Side-chain substitutions in a minibinder against a seed-plant chitinase

The chosen site on this seed-plant chitinase posed the problem of covering a broad, largely hydrophobic surface while accommodating the polar groups scattered across it. The binder was a helical protein of 90 residues. All structures and effects on binding were computed with a model, and none was measured.

Target sequence: MKNADLCYIEENNGASKYYCNDTQPEYRQYPCVPGKNYYGRGPIQISWNFNYGPAGKSIGFDGLGSPETVAKDPIISFKTALWDWMENVHPLLVSGQGFGATIRSINGPYECDDKKPDVVALRVKYYKDYCQMFGVDPGQNLTC

Starting binder sequence: MLSKIIEFMLFLEFFLDMYDSFKDSSGFDDEEIRESMSEVMKEFLKIAMNDLDEEDFEKLAEIFDELVKNGSSEESFREYARRALRILNR

Here is the predicted structure of the unmutated complex.
């Protein structure tokens, strides 16, 4: 999409998608339920059976049988954001991959690789300010 | 402990960015959103900062609740970072 805006992530780029992949070996443990579609819901637009399943298991709701819960229950909705952080961002921080990797994990397609360099620079500035304030080494690989 | 407070500030920024993007499209009212966000932040503190005593936990949770209630800005994030530092260095 030319404008690369976040509001068009929902797959308005043509035909509707049926967010189901349970034929590949790594995804078979999260079988799609007939009649359910795992399109983007909630603040992080959680999508696909292989994300709804593990998120549901971690949070404590039926992600595969009741994916609509993410759009209807505000606590579960926001818990998907915490699930995403602990799954995809926290490991990057604790393994020392660098702050730039966290930016990429959160919003890389829309901000990294010269898409929004001023936004990335501001995130790096705030990170460095916190590190200086707390006496923590900011480390390497701070941008994306 | 100090590395954990950096992650707290980063999660706080992430979480409030989500709030701004989500609040008008969610169908939830403001009170539902604020209550739900408060509960999730408390869970984050328990998972990511699990060595806090109860007093420090409650003070950090109050910082988040104030930020959500009063709105966020660059100045307010820096103020809350200073408050968090004072809590952990006492």
């Amino acid at each position: 999409m030319k404008n690369a805006d976040l509001c068009y992530i929902e797959e308005n780029n043509g035909a509707s998608k049926y967010y189901c992949n349970d034929t590949q070996p790594e995804y078979r443990q999260y079988p799609c339920v007939p009649g359910k579609n795992y399109y983007g819901r909630g603040p992080i637009q959680i999508s696909w059976n292989f994300n709804y399943g593990p998120a549901g298991k971690s949070i404590g709701f039926d992600g595969l049988g009741s994916p609509e819960t993410v759009a209807k229950d505000p606590i579960i909705s926001f818990k998907t954001a915490l699930w995403d952080w602990m799954e995809n961002v926290h490991p990057l921080l604790v393994s020392g991959q660098g702050f730039g990797a966290t930016i990429r994990s959160i919003n890389g397609p829309y901000e990294c690789d010269d898409k929004k360099p001023d936004v990335v620079a501001l995130r790096v500035k705030y990170y460095k300010d916190y590190c200086q304030m707390f006496g923590v080494d900011p480390g390497q690989n701070l941008t994306c | 402990m100090l590395s954990k407070i950096i992650e707290f500030m980063l999660f706080l920024e992430f979480f409030l960015d989500m709030y701004d993007s989500f609040k008008d499209s969610s169908g939830f009212d403001d009170e539902e959103i604020r209550e739900s966000m408060s509960e999730v932040m408390k869970e984050f503190l328990k998972i990511a900062m699990n060595d806090l005593d109860e007093e420090d936990f409650e003070k950090l949770a109050e910082i988040f609740d104030e930020l959500v209630k009063n709105g966020s800005s660059e100045e307010s994030f820096r103020e809350y970072a200073r408050r968090a530092l004072r809590i952990l260095n006492r």

Each trial altered the best design so far, called the reference, which was initially the starting design. Substituted residues belong to the binder, and the partners named for them belong to the target.

Trial 1 tested L2S/F22E. Leu2, in a loop, touched Val136, and Phe22 in helix 1 lay against Gly42, Pro43 and Phe78. The design ranked about the same, and the reference stayed. Ser2 still reached Val136, while Glu22 kept Pro43 and Phe78, which may have been sufficient.

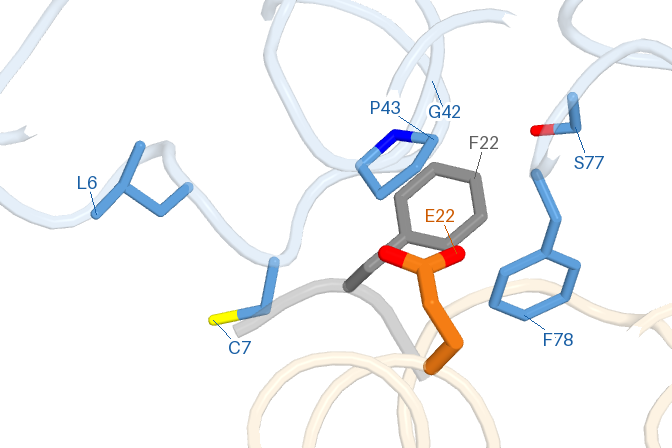
F22E is shown with the old side chain in gray, the new one in orange and target residues, including Gly42, Pro43 and Phe78, in blue. The close-ups each come from a single predicted structure, whose polar contacts are dashed; the text counts only contacts that most of the models share.

Trial 2 combined L10P/F77D. Leu10 in helix 1 sat among Trp85, Leu93, Phe99 and Tyr127, and Phe77 in helix 4 grazed Tyr130. Computed binding was essentially unchanged, and neither substitution was kept. Asp77 had no steady partner, but Pro10 retained those of the leucine, perhaps offsetting the strain that proline usually brings to a helix.

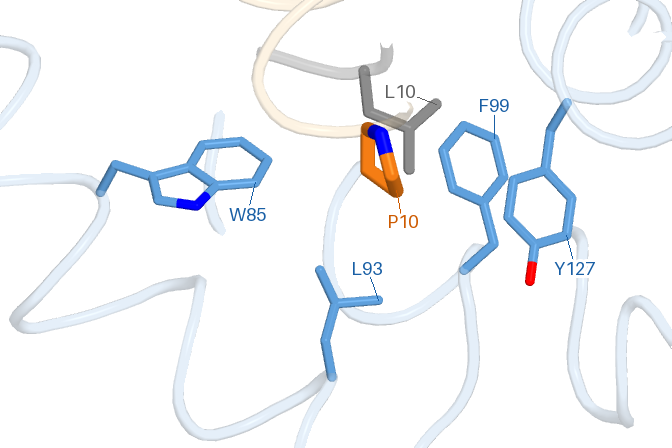
L10P is shown with the target's Trp85, Leu93, Phe99 and Tyr127.

Trial 3 introduced I33T/L85I. Ile33 in helix 2 rested on Phe78, and Leu85 in helix 4 on Phe134. The ranking held level, leaving the reference in place. Thr33 still met Phe78, and Ile85 touched Met133 as well as Phe134, so both branched side chains apparently preserved the packing.

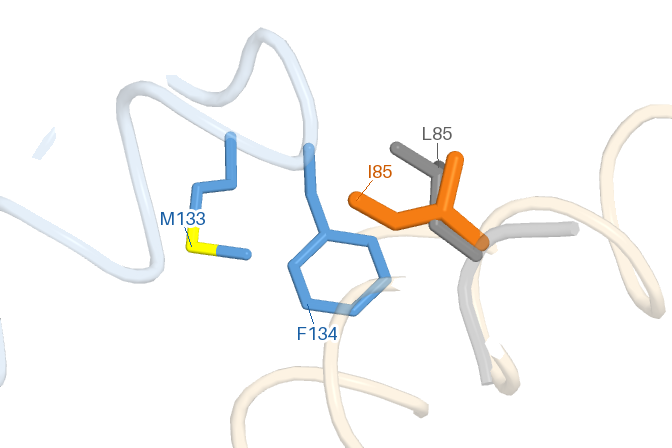
L85I is shown beside the target's Met133 and Phe134.

In trial 4, F28W/F44Y altered the loop residue Phe28, which covered Ala71 through Pro74 and Ser77, and Phe44 in helix 2, which touched Leu82. Computed binding hardly moved, and the pair was dropped. Trp28 added Ile9 and Tyr44 added Met86, suggesting room for larger rings but no net benefit.

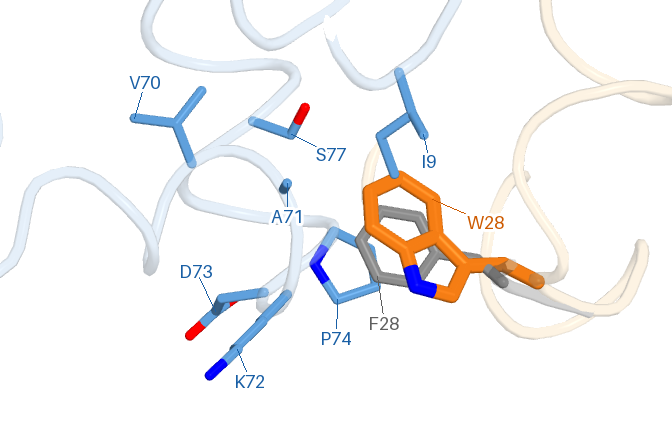
F28W is shown with the target's Ile9, Ala71, Lys72, Asp73, Pro74 and Ser77.

Trial 5 tested F11K/M37V. Phe11 in helix 1 lay against Leu82 and Trp85, and Met37 in helix 2 against Phe78. The design ranked far worse and was discarded. Both new residues kept these partners, although the binder's Leu10 lost the target's Leu93. Placing a lysine charge against hydrophobic side chains was a plausible cost, but its effect was not isolated.

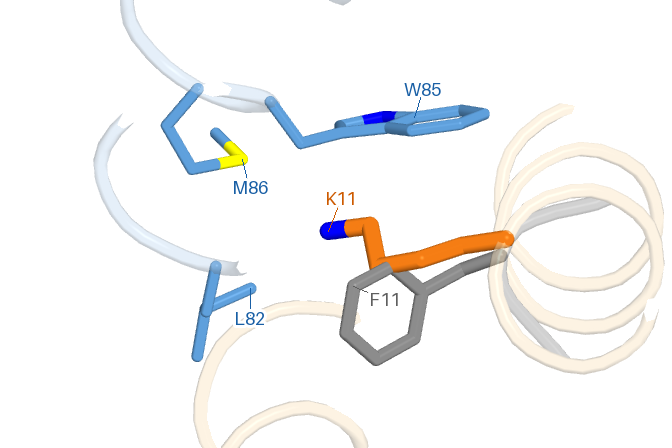
F11K is shown with the target's Leu82, Trp85 and Met86.

Trial 6 paired F28Y/V40Q, changing the loop phenylalanine over Ala71 through Pro74 and Ser77, and a helix 2 valine that touched Phe78, Lys79 and Leu82. Computed binding went down, so the reference stood. Tyr28 touched Ile9 and hydrogen-bonded to the Ala71 backbone, but of its former packing kept only Pro74. Gln40 lost Leu82. The new bond probably did not repay the lost nonpolar contact.

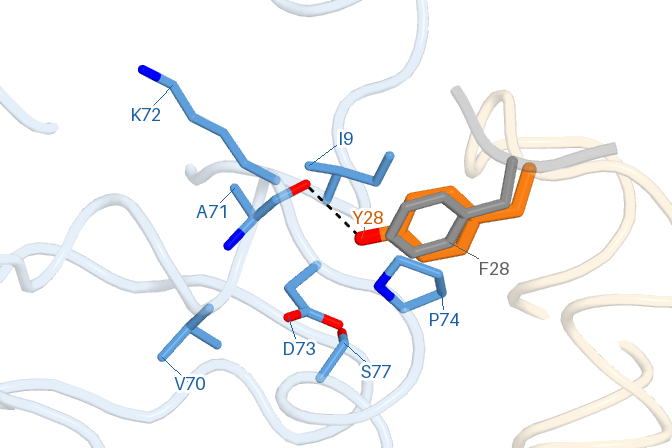
F28Y is shown with the target's Ile9, Ala71 and Pro74.

Trial 7 introduced I47E/A81L. Ile47 in helix 2 touched Met86, and Ala81 in helix 4 faced Met133 and Phe134. This design ranked better and became the reference. Glu47 remained against Met86, while Leu81 lay on Tyr130 and Phe134. The larger leucine may have filled space beside these rings, although a contribution from Glu47 could not be excluded.

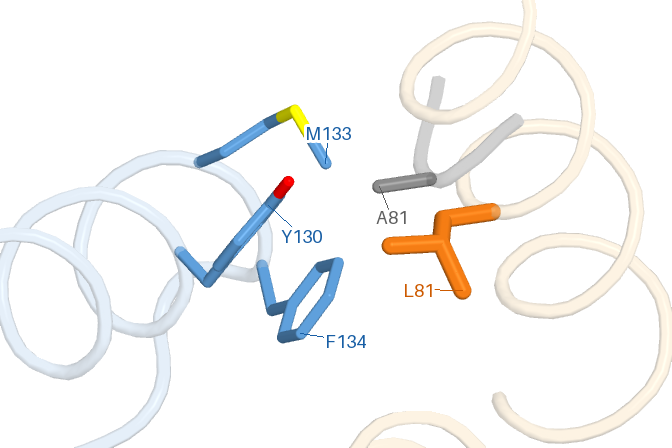
A81L is shown with the target's Tyr130, Met133 and Phe134.

Trial 8 applied F22E/S36A. In the new reference, Phe22 touched Tyr8, Ile9, Gly42, Pro43 and Phe78, while Ser36 in helix 2 met Pro74, Ile75 and Phe78 and hydrogen-bonded to the Ile75 backbone. Computed binding went down, and both were rejected. Glu22 retained only Pro43 and Phe78, and Ala36 kept the packing without the bond. Since F22E had been tolerated in trial 1, the cost may have come from the missing hydroxyl or from the wider surface that Phe22 now covered.

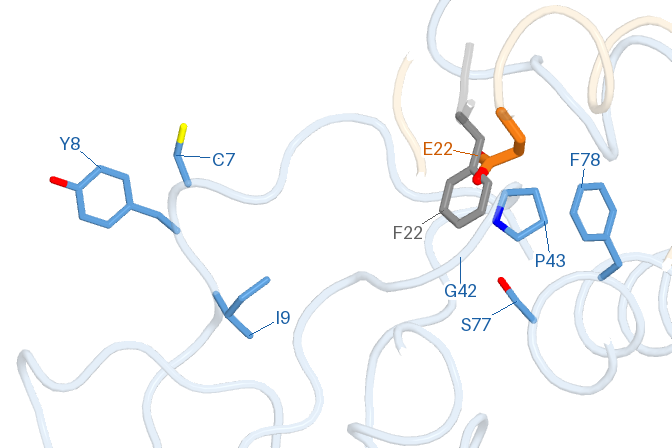
F22E is shown with the target's Tyr8, Ile9, Gly42, Pro43 and Phe78.

Trial 9 tested L2Q/M18I. Leu2 now touched Leu93, and Met18 in helix 1 lay on Pro43 and Ala81. The design ranked alongside the reference and did not replace it. Gln2 met Val136 instead, and Ile18 touched Pro43 and Phe78. Position 2 again appeared permissive, and isoleucine seemed an adequate nonpolar substitute for methionine.

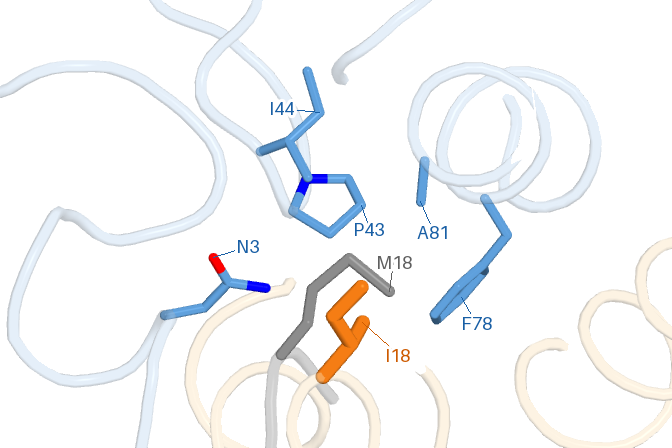
M18I is shown with the target's Pro43, Phe78 and Ala81.

In trial 10, I6K/F14W changed two helix 1 residues: Ile6, against Tyr127 and Phe134, and Phe14, against Ala81, Trp85 and Ile106. Computed binding went up, and this design became the reference. Lys6 lay along Tyr127 and Val136 and hydrogen-bonded to Tyr127 and the Asp137 backbone. Trp14 touched Ile44, Ala81 and Trp85. Lysine can pack with its carbon chain while its amine reaches polar partners, and tryptophan offers a broader ring, so either could have accounted for the gain.

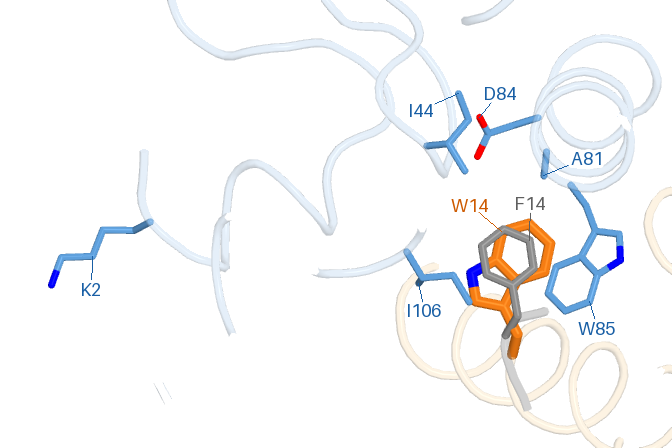
F14W is shown with the target's Ile44, Ala81, Trp85 and Ile106.

Trial 11 shortened two acidic side chains with E7D/E43D. Glu7 in helix 1 hydrogen-bonded to Trp85 and His90 and packed against both and Leu93, whereas Glu43 in helix 2 only brushed Leu82. The variant ranked worse and was set aside. Asp7 kept the hydrogen bonds but no longer packed against Trp85, and Asp43 formed a salt bridge with Lys79. The reach of glutamate at position 7 may have mattered more than the added charge pair.

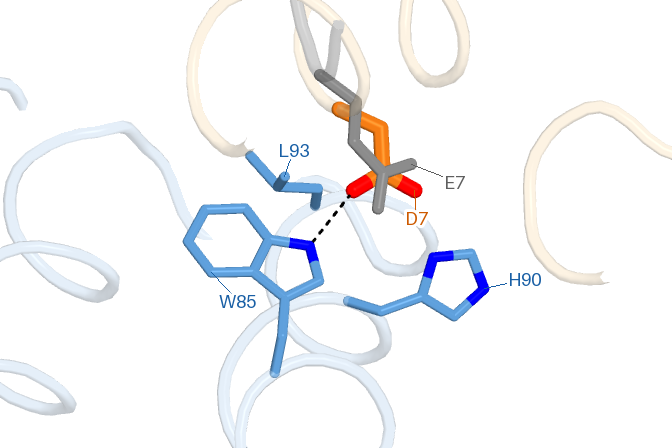
E7D is shown with the target's Trp85, His90 and Leu93.

Trial 12 combined M18I/K46R. Met18 touched Pro43, Phe78 and Ala81, and Lys46 in helix 2 had no steady partner. No clear change in computed binding followed, and the reference remained. Ile18 gave up Ala81, apparently at little cost, while Arg46 also stayed clear of the target.

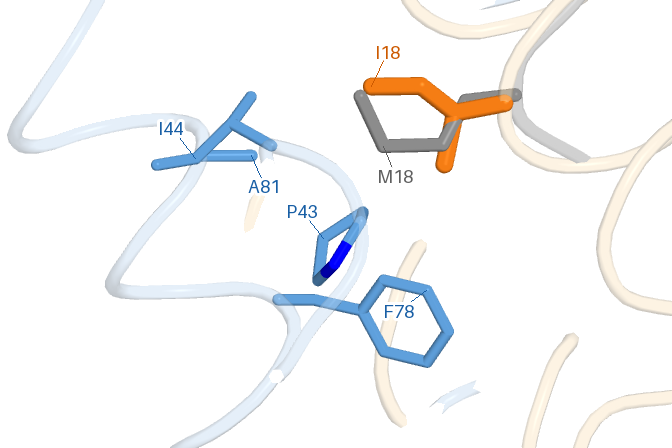
M18I is shown with the target's Pro43, Ile44, Phe78 and Ala81.

Trial 13 introduced M37A/N89R. Met37 rested on Phe78, and Asn89 in helix 4 made no lasting contact. The design ranked about the same and was not adopted. Ala37 still touched Phe78, and Arg89 found no partner. A long side chain thus seemed unnecessary at position 37, which pointed toward F11K in trial 5 without clearing valine.

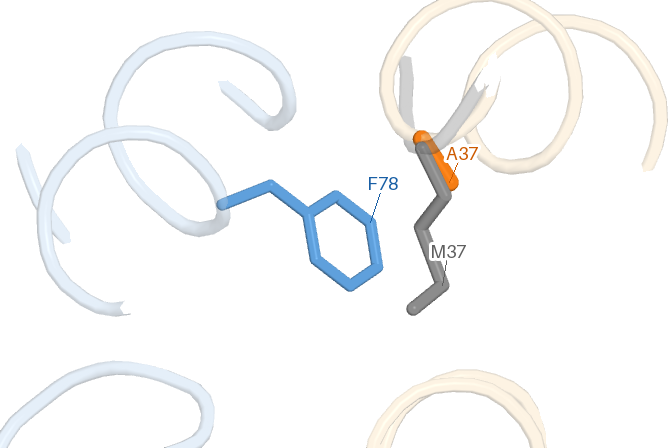
M37A is shown beside the target's Phe78.

Trial 14 tested M9I/R82E. Met9 in helix 1 spanned Tyr130 and Phe134, and Arg82 in helix 4 touched Met133. Computed binding went down sharply, and the pair was discarded. Glu82 kept Met133, but Ile9 lost Phe134, as did the binder's Ile5, and the binder's Lys6 lost its bond to Tyr127. The branched residue may have unsettled helix 1, though the charge reversal could also have contributed.

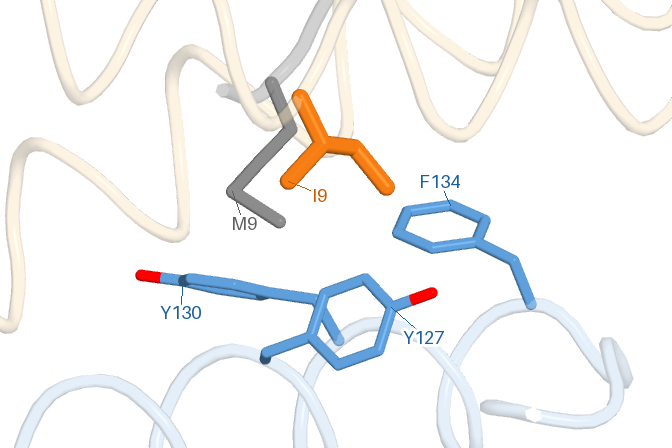
M9I is shown with the target's Tyr127, Tyr130 and Phe134.

Trial 15 applied E43K/L81N. Glu43 lightly touched Leu82, and Leu81 covered Tyr130, Met133 and Phe134. The result ranked worse, so the reference was retained. Lys43 lay against Lys79 and Leu82, while Asn81 kept only Phe134. Reduced hydrophobic coverage would fit the gain seen with leucine in trial 7, but the neighboring positive charges were another possible cost.

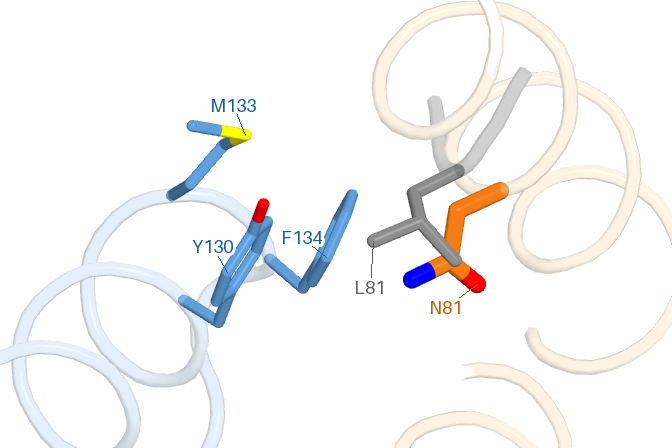
L81N is shown with the target's Tyr130, Met133 and Phe134.

In trial 16, E7P/S21D replaced Glu7, with its bonds to Trp85 and His90 and its contact with Leu93, and Ser21 in helix 1, which grazed Cys7. Computed binding went down, and neither was carried forward. Pro7 merely touched His90, and Asp21 had no steady partner. As in trial 11, a shorter residue at position 7 engaged Trp85 less well, which offered a likely explanation.

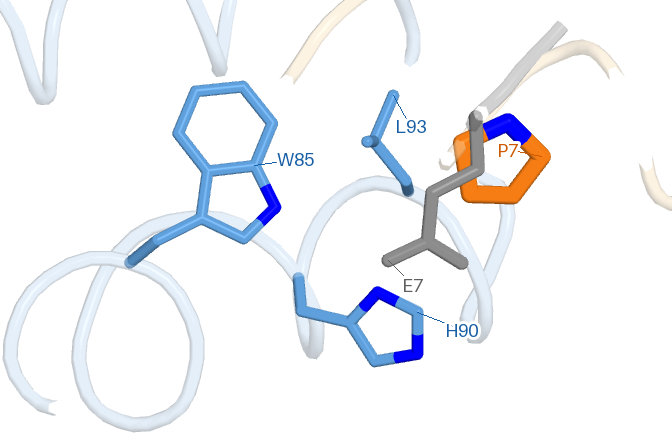
E7P is shown with the target's Trp85, His90 and Leu93.

Trial 17 paired S36E/F77Y. Ser36 sat against Pro74, Ile75 and Phe78, and Phe77 against Tyr130. The design ranked far worse and was rejected. The binder shifted on the target: Glu36 touched only Ile75, Tyr77 stayed on Tyr130, and the binder's Lys6 and Leu10 lost Tyr127 and Trp85, respectively. Because position 77 had tolerated aspartate, a long, charged residue in the snug site at position 36 was the likelier cause.

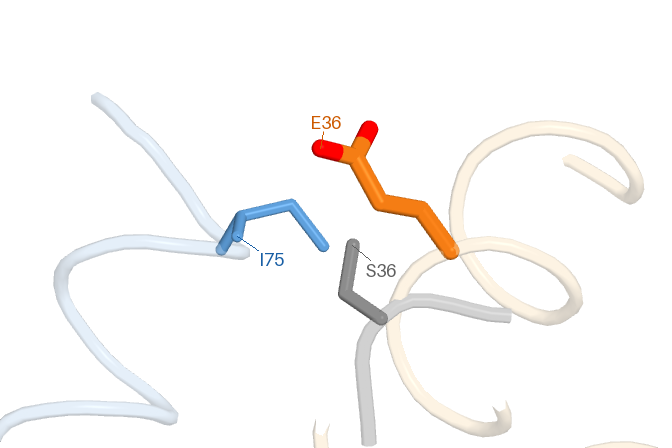
S36E is shown beside the target's Ile75, with the old binder laid onto the new pose.

Trial 18 tested L10Y/M37W. Leu10 sat among Trp85, Leu93, Phe99 and Tyr127, and Met37 on Phe78. Computed binding went down steeply, and the reference stood. Tyr10 kept those partners and added Thr102, but Trp37 had no steady target contact and the binder's Lys6 lost Tyr127. Both positions had accepted smaller residues, proline and alanine, so excess bulk at either was a reasonable explanation.

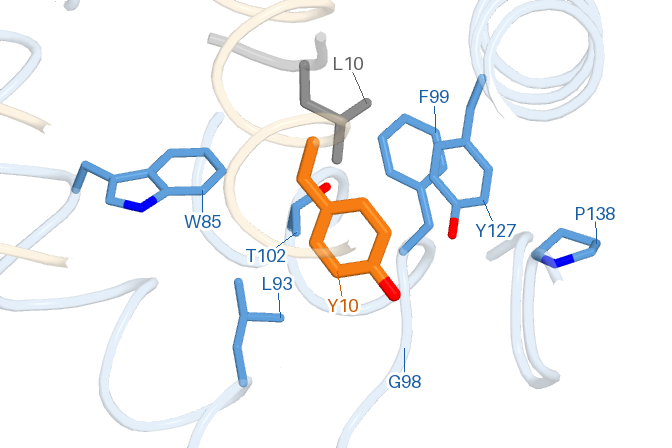
L10Y is shown with the target's Trp85, Leu93, Phe99, Thr102 and Tyr127.

The best design overall came from trial 10 and carried I6K/F14W/I47E/A81L. It ranked far better than the starting design, and its interface was predicted with confidence.

Final binder sequence: MLSKIKEFMLFLEWFLDMYDSFKDSSGFDDEEIRESMSEVMKEFLKEAMNDLDEEDFEKLAEIFDELVKNGSSEESFREYLRRALRILNR

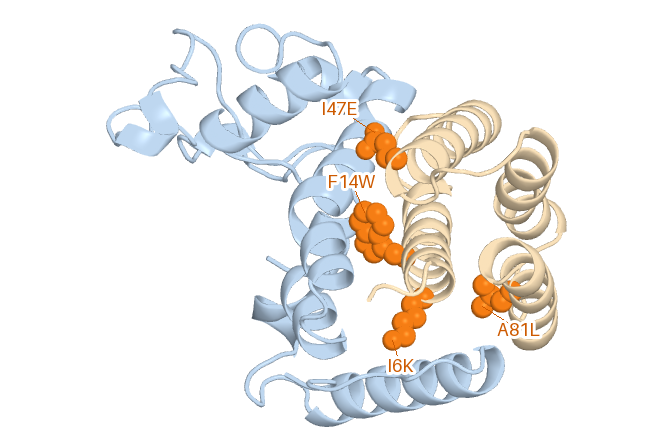
The final complex is shown with the target in pale blue, the binder in pale orange and side chains that differ from the start as orange spheres.

Although no substitution was tested alone, the predictions favored a hydrophobic helix 1 with well-placed polar groups. Around the target's Trp85, this meant a compact nonpolar residue at binder position 10, aromatic rings at 11 and 14, and a glutamate at 7 long enough to pack while bonding to Trp85 and His90. Lysine at 6 suited the target's Tyr127 and Asp137 backbone, and the binder's Met9 and Leu81 covered the target's Tyr130 and Phe134. Around the target's Pro74 and Phe78, the favored binder had serine at 36, valine at 40, a nonpolar residue at 18, phenylalanine at 22, and phenylalanine or tryptophan at 28.

The predictions argued against charge at binder positions 11 and 36, polar amides at 40 and 81, shorter residues at 7, large rings at 10 and 37 together, and isoleucine at 9 combined with glutamate at 82. An added hydrogen bond or salt bridge did not raise computed binding in the designs where it came with a loss of packing at positions 7, 28 or 40.